# A minibinder against phage replication protein O

## The starting interface

The starting design was a 76-residue helical minibinder against phage replication protein O from Glaesserella parasuis. All structures and binding outcomes here were estimated computationally and have not been measured.

Target sequence: MKCEQHSAKPEKIKSPPMDYQAVADLYNQANQNSGSRLPMVEKINDARRKGIKKLMAELREPSLECAELYFNALFASLRPFHTGENGGWVANFDWAIRPATVLKVREGAL

Starting binder: QKLKDSKKDIKKFLEIIADFLKDILENLKADDPDRVMEKLSLKYNKRFKTLPESFRKRNKKIFQSIKSEAFDLMLQ

Folding the sequences together gives this model.
Amino acid sequence: MKCEQHSAKPEKIKSPPMDYQAVADLYNQANQNSGSRLPMVEKINDARRKGIKKLMAELREPSLECAELYFNALFASLRPFHTGENGGWVANFDWAIRPATVLKVREGAL
Amino acid sequence: QKLKDSKKDIKKFLEIIADFLKDILENLKADDPDRVMEKLSLKYNKRFKTLPESFRKRNKKIFQSIKSEAFDLMLQ
Repeated sequence: MKCEQHSAKPEKIKSPPMDYQAVADLYNQANQNSGSRLPMVEKINDARRKGIKKLMAELREPSLECAELYFNALFASLRPFHTGENGGWVANFDWAIRPATVLKVREGAL
Repeated sequence: QKLKDSKKDIKKFLEIIADFLKDILENLKADDPDRVMEKLSLKYNKRFKTLPESFRKRNKKIFQSIKSEAFDLMLQ
């Protein structure tokens, strides 16, 4: 995985629609790989599309590679609070893609 | 009688829910909602455990749903 290789390749084309389903699929794969502890993404509404745009802008690069690394780190960082083991709230995709959550995972503060 | 015990337990449960929702309303714009959510989850799970075990088993799912809905509002 080469997210650390930040080549000077231009990222100038932002006009085409982002592949929102690919991002959701990466989340679902990371979730499954960690034991399916959180709800899967089944549908991508307008709010989720906006959230995915914010996620991609928060990553080191707006790439599927960086999204995959982030989701793997996220699922490795979950605590009983996030998985509902303490009762009440279970984390979900909408929480996972918030820039504040990205920052917490990056800083080891989740 | 089952129903009589349920009314007393229901009243206590409603008081727990009302207090929880008041705390949610007071914290809707918290700078770090994750930490507030975790603090409130621990506080009110502890209060829920003061109810009889049979009542808790019957009502755990609805209590979890109420907390989940309220926490989702905090994250918006």

On binder helix 2, M37 packed against target F81 and W89, while E38 touched F81 and formed a salt bridge with target R79. Binder D34 hydrogen-bonded to target W95, and R35, S41 and N45 bonded to the target's backbone. In the preceding loop, binder D32 paired with target K104. On helix 3, Q64 and K67 rested on target G88, F71 on W89, and L75 on both W89 and W95. This design was the first running best.

## Helix 3 and the target's tryptophans

The first mutant combined R to Y at position 35 with L to E at position 75, and predicted binding weakened sharply relative to the running best. Binder R35 had bonded to the backbone of target A109, and L75 had covered the tryptophans. The mutant could not be placed reliably, so its contacts offered no explanation.

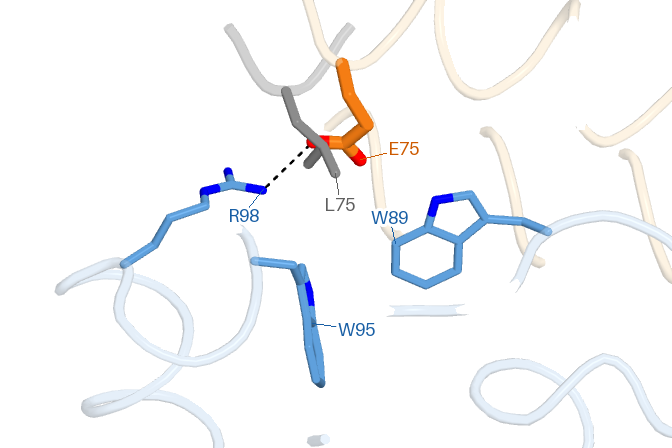
L to E at position 75 with target W89, W95 and R98; close-ups show the old side chain in gray, the new one in orange and target residues in blue. Throughout, dashed lines are the polar contacts of just the one model drawn; some don't hold up in repeat predictions, and the text doesn't count them.

Introduced alone, L to E at position 75 was a predicted setback. Glutamate traded packing on target W89 and W95 for a hydrogen bond to W89, probably a poor exchange on an aromatic surface. The loss was smaller than before, suggesting that the position 35 mutation had added to it.

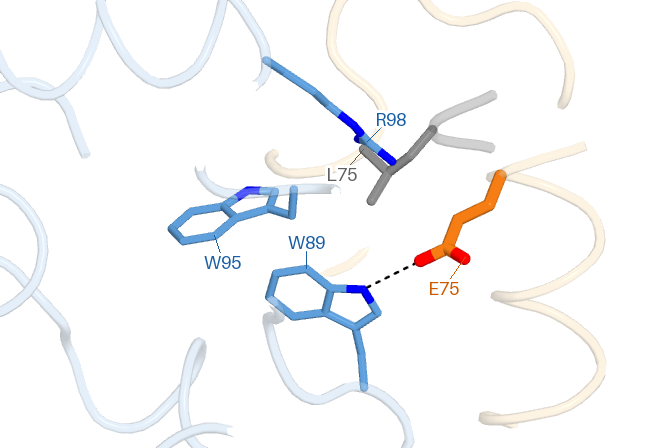
L to E at position 75, with target W89, W95 and R98.

Carrying S to R at position 68, the binder was predicted to bind about as well as the running best. Serine had grazed target G88 and W89, and arginine only grazed G88, so its extra length found little use. The serine stayed.

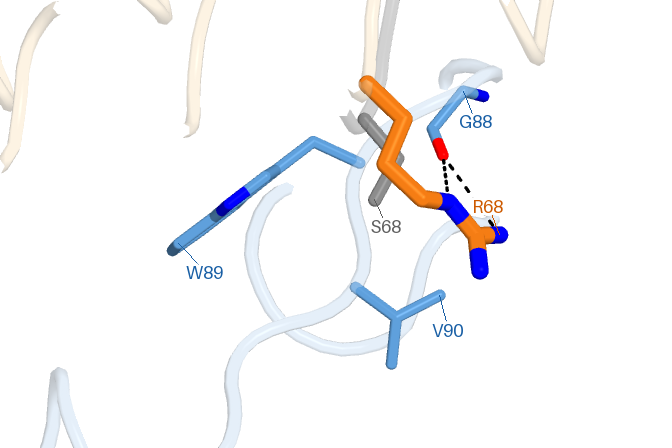
S to R at position 68, with target G88, W89 and V90.

With K to F at position 67, predicted binding was essentially unchanged. Both side chains rested on target G88, which suggested that the charge was dispensable and that a ring added little. The lysine stayed.

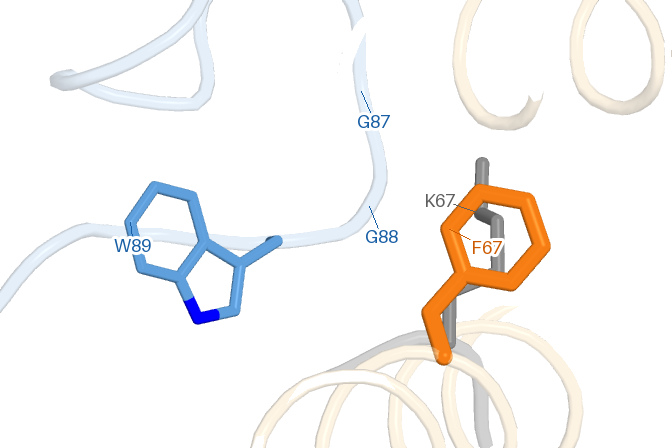
K to F at position 67, with target G87, G88 and W89.

Together, Q to S at position 64 and F to V at position 71 were a large predicted setback. Serine lost the glutamine's contact with target G88, while valine still touched W89. Binder S41 and N45 also lost their bonds to target G87. The shorter side chains may have loosened the hold on this loop, but their effects could not be separated.

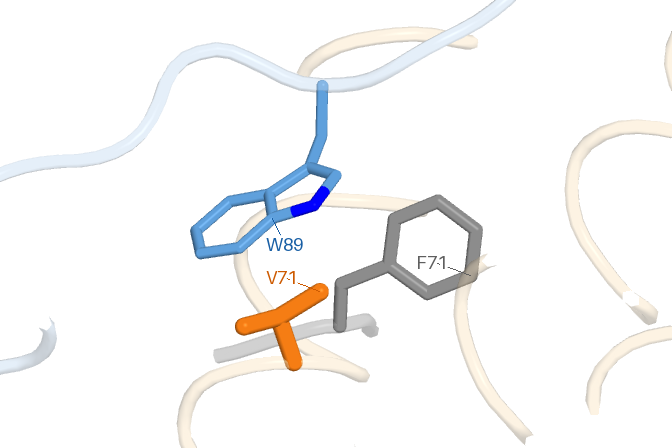
F to V at position 71, with target W89.

## Helix 2 and the neighbouring end of helix 3

Carrying E to F at position 38 and D to I at position 72, the binder was expected to be much weaker than the running best. Phenylalanine kept the contact with target F81 but gave up the salt bridge to R79, and binder R35 lost its bond to target A109. Position 72 only brushed the target either way, making the missing acid at 38 the likelier, though unproven, cause.

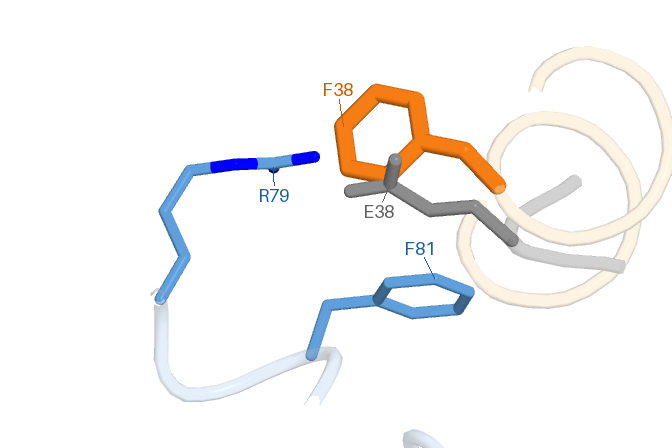
E to F at position 38, with target R79 and F81.

For S to D at position 41, predicted binding improved, and the mutant became the running best. Serine had bonded to the backbone of target G87, whereas aspartate only lightly touched F81, N86 and G88. Binder Q64 bonded to G87 instead, and N45 let go of it. These shifts did not clearly explain the gain.

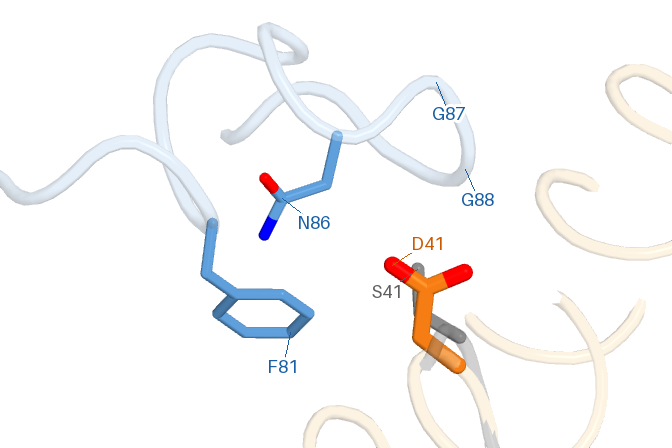
S to D at position 41, with target F81, N86, G87 and G88.

Introduced into this new binder, E to R at position 38 was a large predicted setback. Arginine still lay against target F81, but it lost the salt bridge to R79 and placed a positive charge near K104. Attraction had probably turned into repulsion.

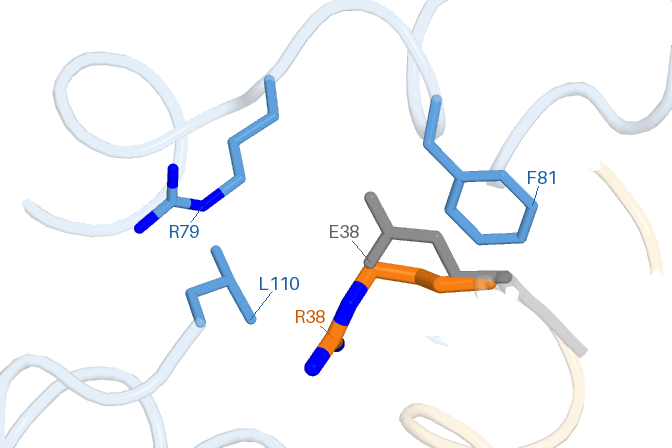
E to R at position 38, with target R79, F81 and L110.

Carrying L to K at position 75, the binder was predicted to be weaker than the running best. Lysine kept contact with target W89 but lost W95, and new hydrogen bonds from helix 2 evidently did not compensate. Neither charge had matched leucine here.

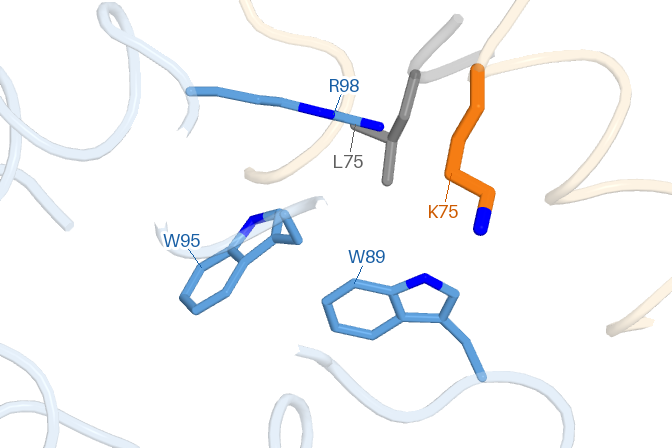
L to K at position 75, with target W89, W95 and R98.

With D to Y at position 32 and E to G at position 38, predicted binding fell steeply. The mutations removed the acids that had paired with target K104 and R79, and glycine can also destabilize a helix. No dependable pose emerged, leaving the cause uncertain.

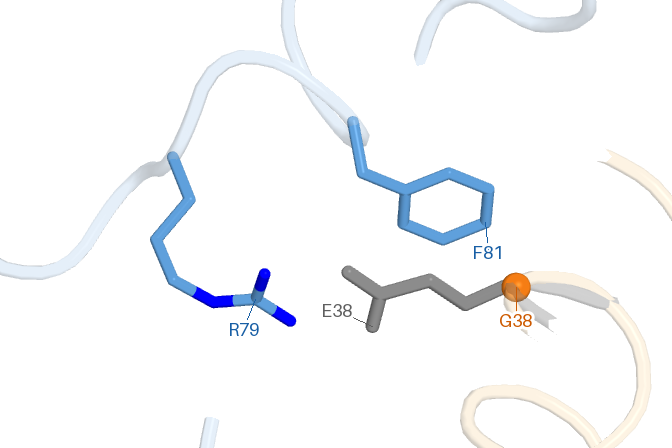
E to G at position 38, with the mutant laid onto the earlier design's pose beside target R79 and F81.

## The target's W89 loop and flanking arginines

Together, S to Q at position 68 and F to L at position 71 were a predicted improvement, and both were carried into the running best. Where serine had hardly reached, glutamine packed against target W89 and bonded to the V90 backbone. Leucine kept the phenylalanine's contact with W89. Binder D41 gained a bond to the W89 backbone, and L75 moved from target W89 toward R98. The loop appeared better seated, though neither mutation could be credited alone.

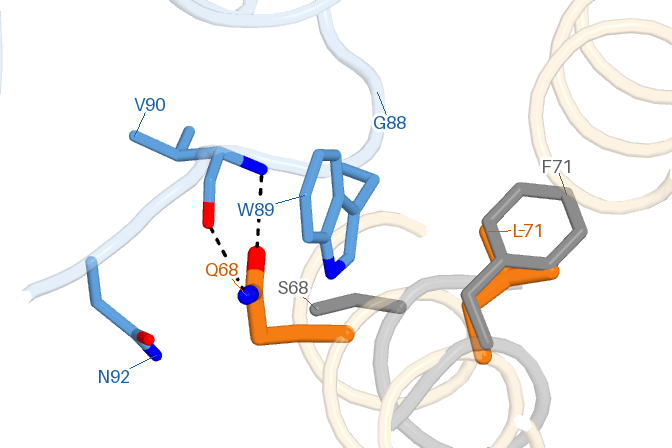
S to Q at position 68 and F to L at position 71, with target G88, W89, V90 and N92.

Carrying E to A at position 38, the binder was expected to be far weaker than the running best. Alanine still touched target F81, but the R79 salt bridge disappeared, as did the bond from binder R35 to target A109. With no opposing charge introduced, this suggested that glutamate itself made a major contribution.

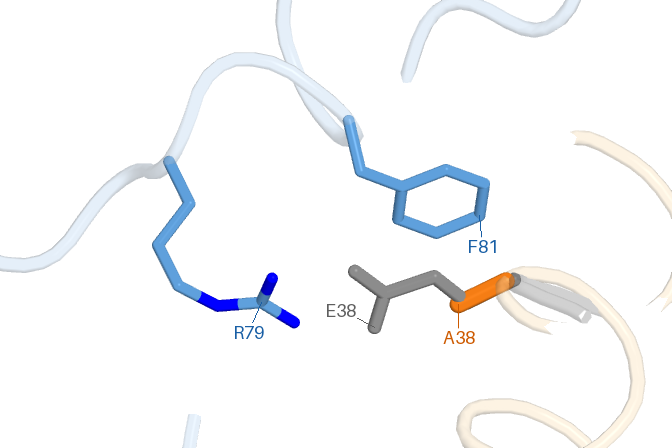
E to A at position 38, with target R79 and F81.

For L to D at position 75, predicted binding weakened greatly. Aspartate formed a salt bridge with target R98 but abandoned the packing on W95. Binder M37 and D72 lost their hold on target W89, and Q68 its bond to V90. The new ion pair seemed to come at the expense of the surrounding fit.

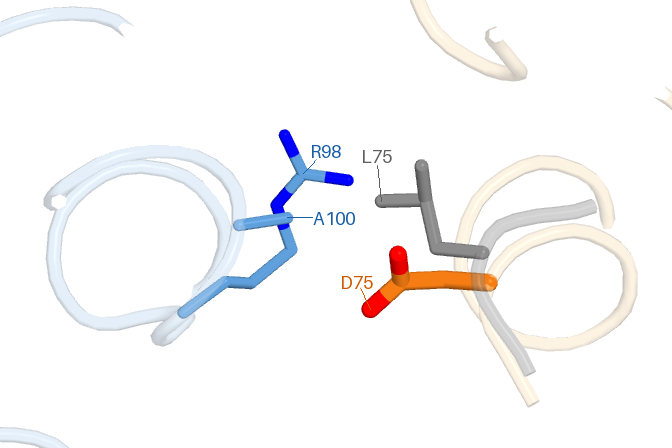
L to D at position 75, with the old binder laid onto the new pose beside target R98 and A100.

The pairing of E to D at position 38 with Q to L at position 64 was a large predicted setback. Aspartate preserved the contacts with target R79 and F81, while leucine lost the glutamine's bond to the G88 backbone and rested on G87. Either the shorter acid or the missing polar group could have been responsible. Keeping the salt bridge was not enough.

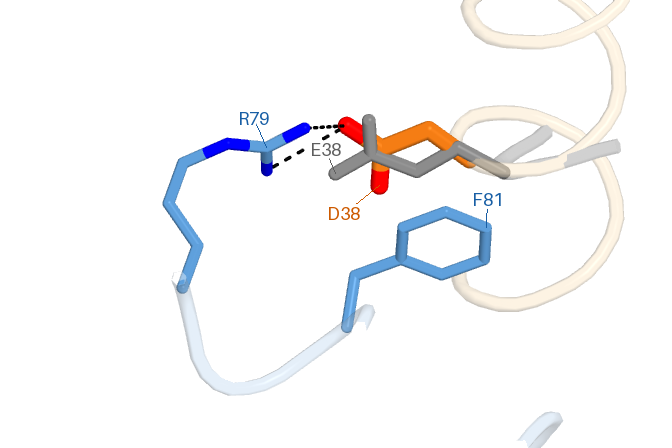
E to D at position 38, with target R79 and F81.

## The patch around target W95

Carrying L to F at position 75, the binder was predicted to be weaker than the running best. The ring kept the leucine's contacts with target W95 and R98 and also reached W89 and D94. Broader contact did not help, perhaps because the rigid ring fitted less comfortably.

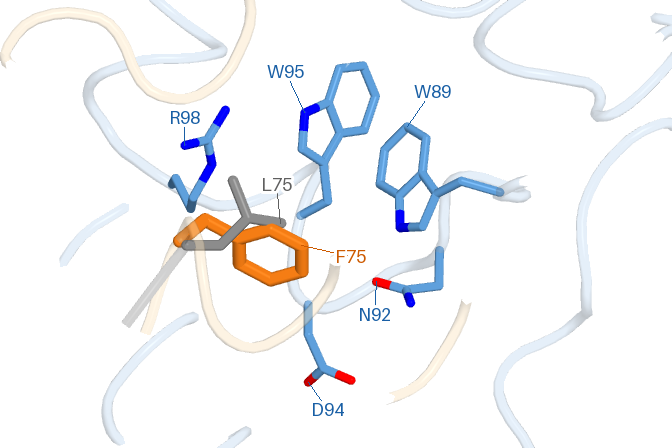
L to F at position 75, with target W89, N92, D94, W95 and R98.

With L to M at position 75, predicted binding weakened. Methionine touched the same target residues, W95 and R98, so the contacts did not account for the loss. The site may have preferred the compact, branched shape of leucine.

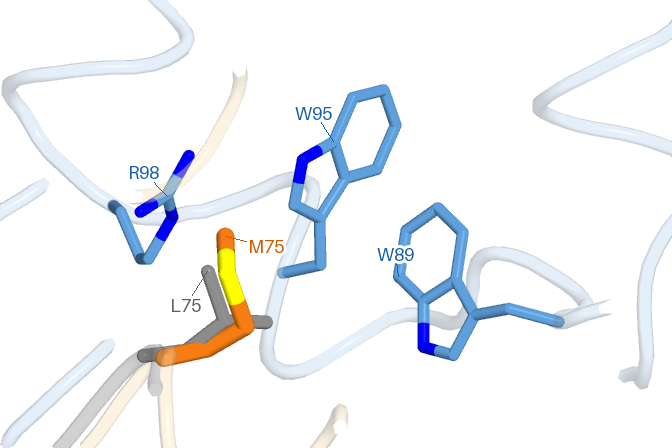
L to M at position 75, with target W89, W95 and R98.

Introduced into the same binder, D to E at position 34 was a predicted setback. Glutamate kept the hydrogen bond to target W95, the salt bridge to R98 and the packing on K104, and added packing on W95. No lost contact explained the result, though a longer, more flexible side chain may cost more to hold in place.

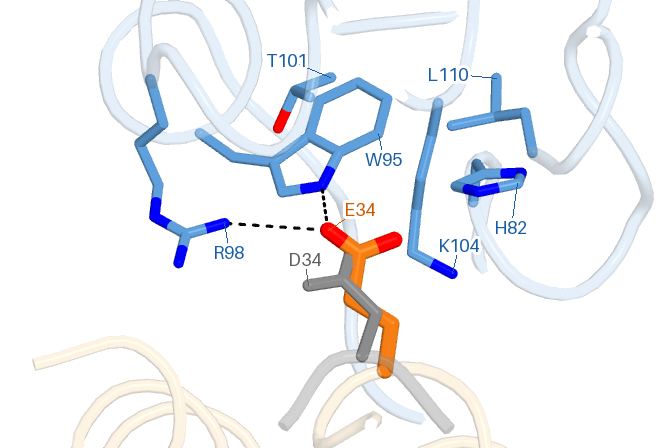
D to E at position 34, with target H82, W95, R98, T101, K104 and L110.

## Target G88, W89 and F81

Carrying K to I at position 67, the binder was predicted to be stronger and became the running best. Lysine had rested only on target G88, while isoleucine also packed against W89. Since phenylalanine had been neutral in an earlier background, shape may have mattered as well as hydrophobicity.

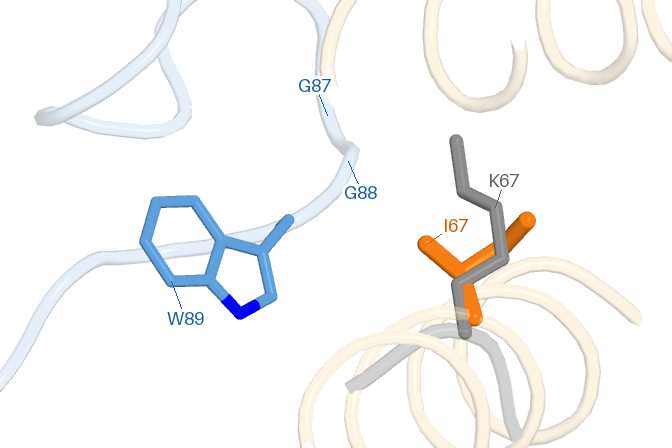
K to I at position 67, with target G87, G88 and W89.

For E to H at position 38 with Q to N at position 68, predicted binding dropped sharply. Histidine stayed against target F81 but lost the R79 salt bridge. The shorter asparagine touched target W89 but no longer bonded to V90. Either loss could have contributed.

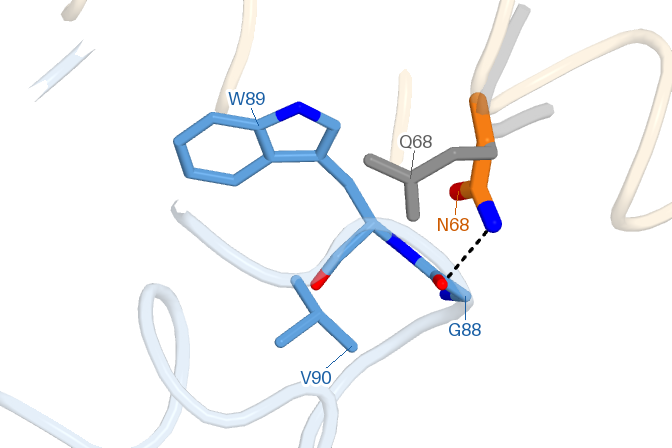
Q to N at position 68, with target G88, W89 and V90.

## The whole interface

The best design overall carried S to D at position 41, K to I at position 67, S to Q at position 68 and F to L at position 71. Its interface was modelled with confidence, and its predicted binding was far better than at the start.

Final binder: QKLKDSKKDIKKFLEIIADFLKDILENLKADDPDRVMEKLDLKYNKRFKTLPESFRKRNKKIFQSIIQEALDLMLQ

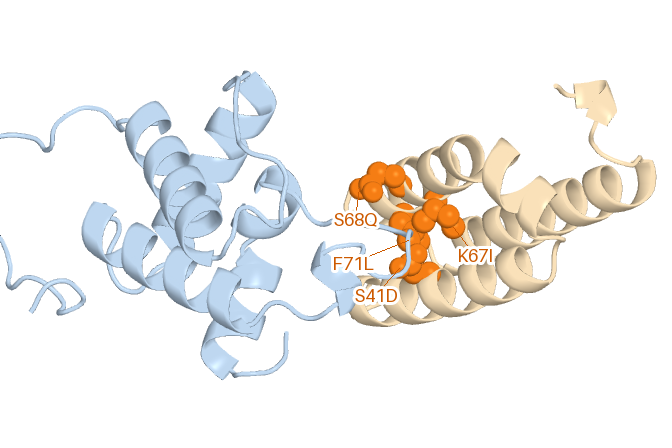
The final complex, with the target in pale blue, the binder in pale orange and side chains that differ from the start as orange spheres.

The predictions favored a binder that surrounded target W89 with nonpolar side chains, here M37, I67 and L71, and bonded to the neighbouring backbone through D41, Q64 and Q68. The evidence for binder positions 64 and 71 came only from paired mutations. Against target W95 and R98, leucine at position 75 outperformed every charged or hydrophobic replacement tried.

The target's basic residues were best met by acids: binder E38 for R79, the short D34 for R98 and, less firmly established, D32 for K104. Binder R35 appeared worth keeping despite the positive charges nearby. The predictions argued against removing or reversing the charge at position 38, placing a charge at 75, lengthening the acid at 34, or assuming that added contacts meant a better fit.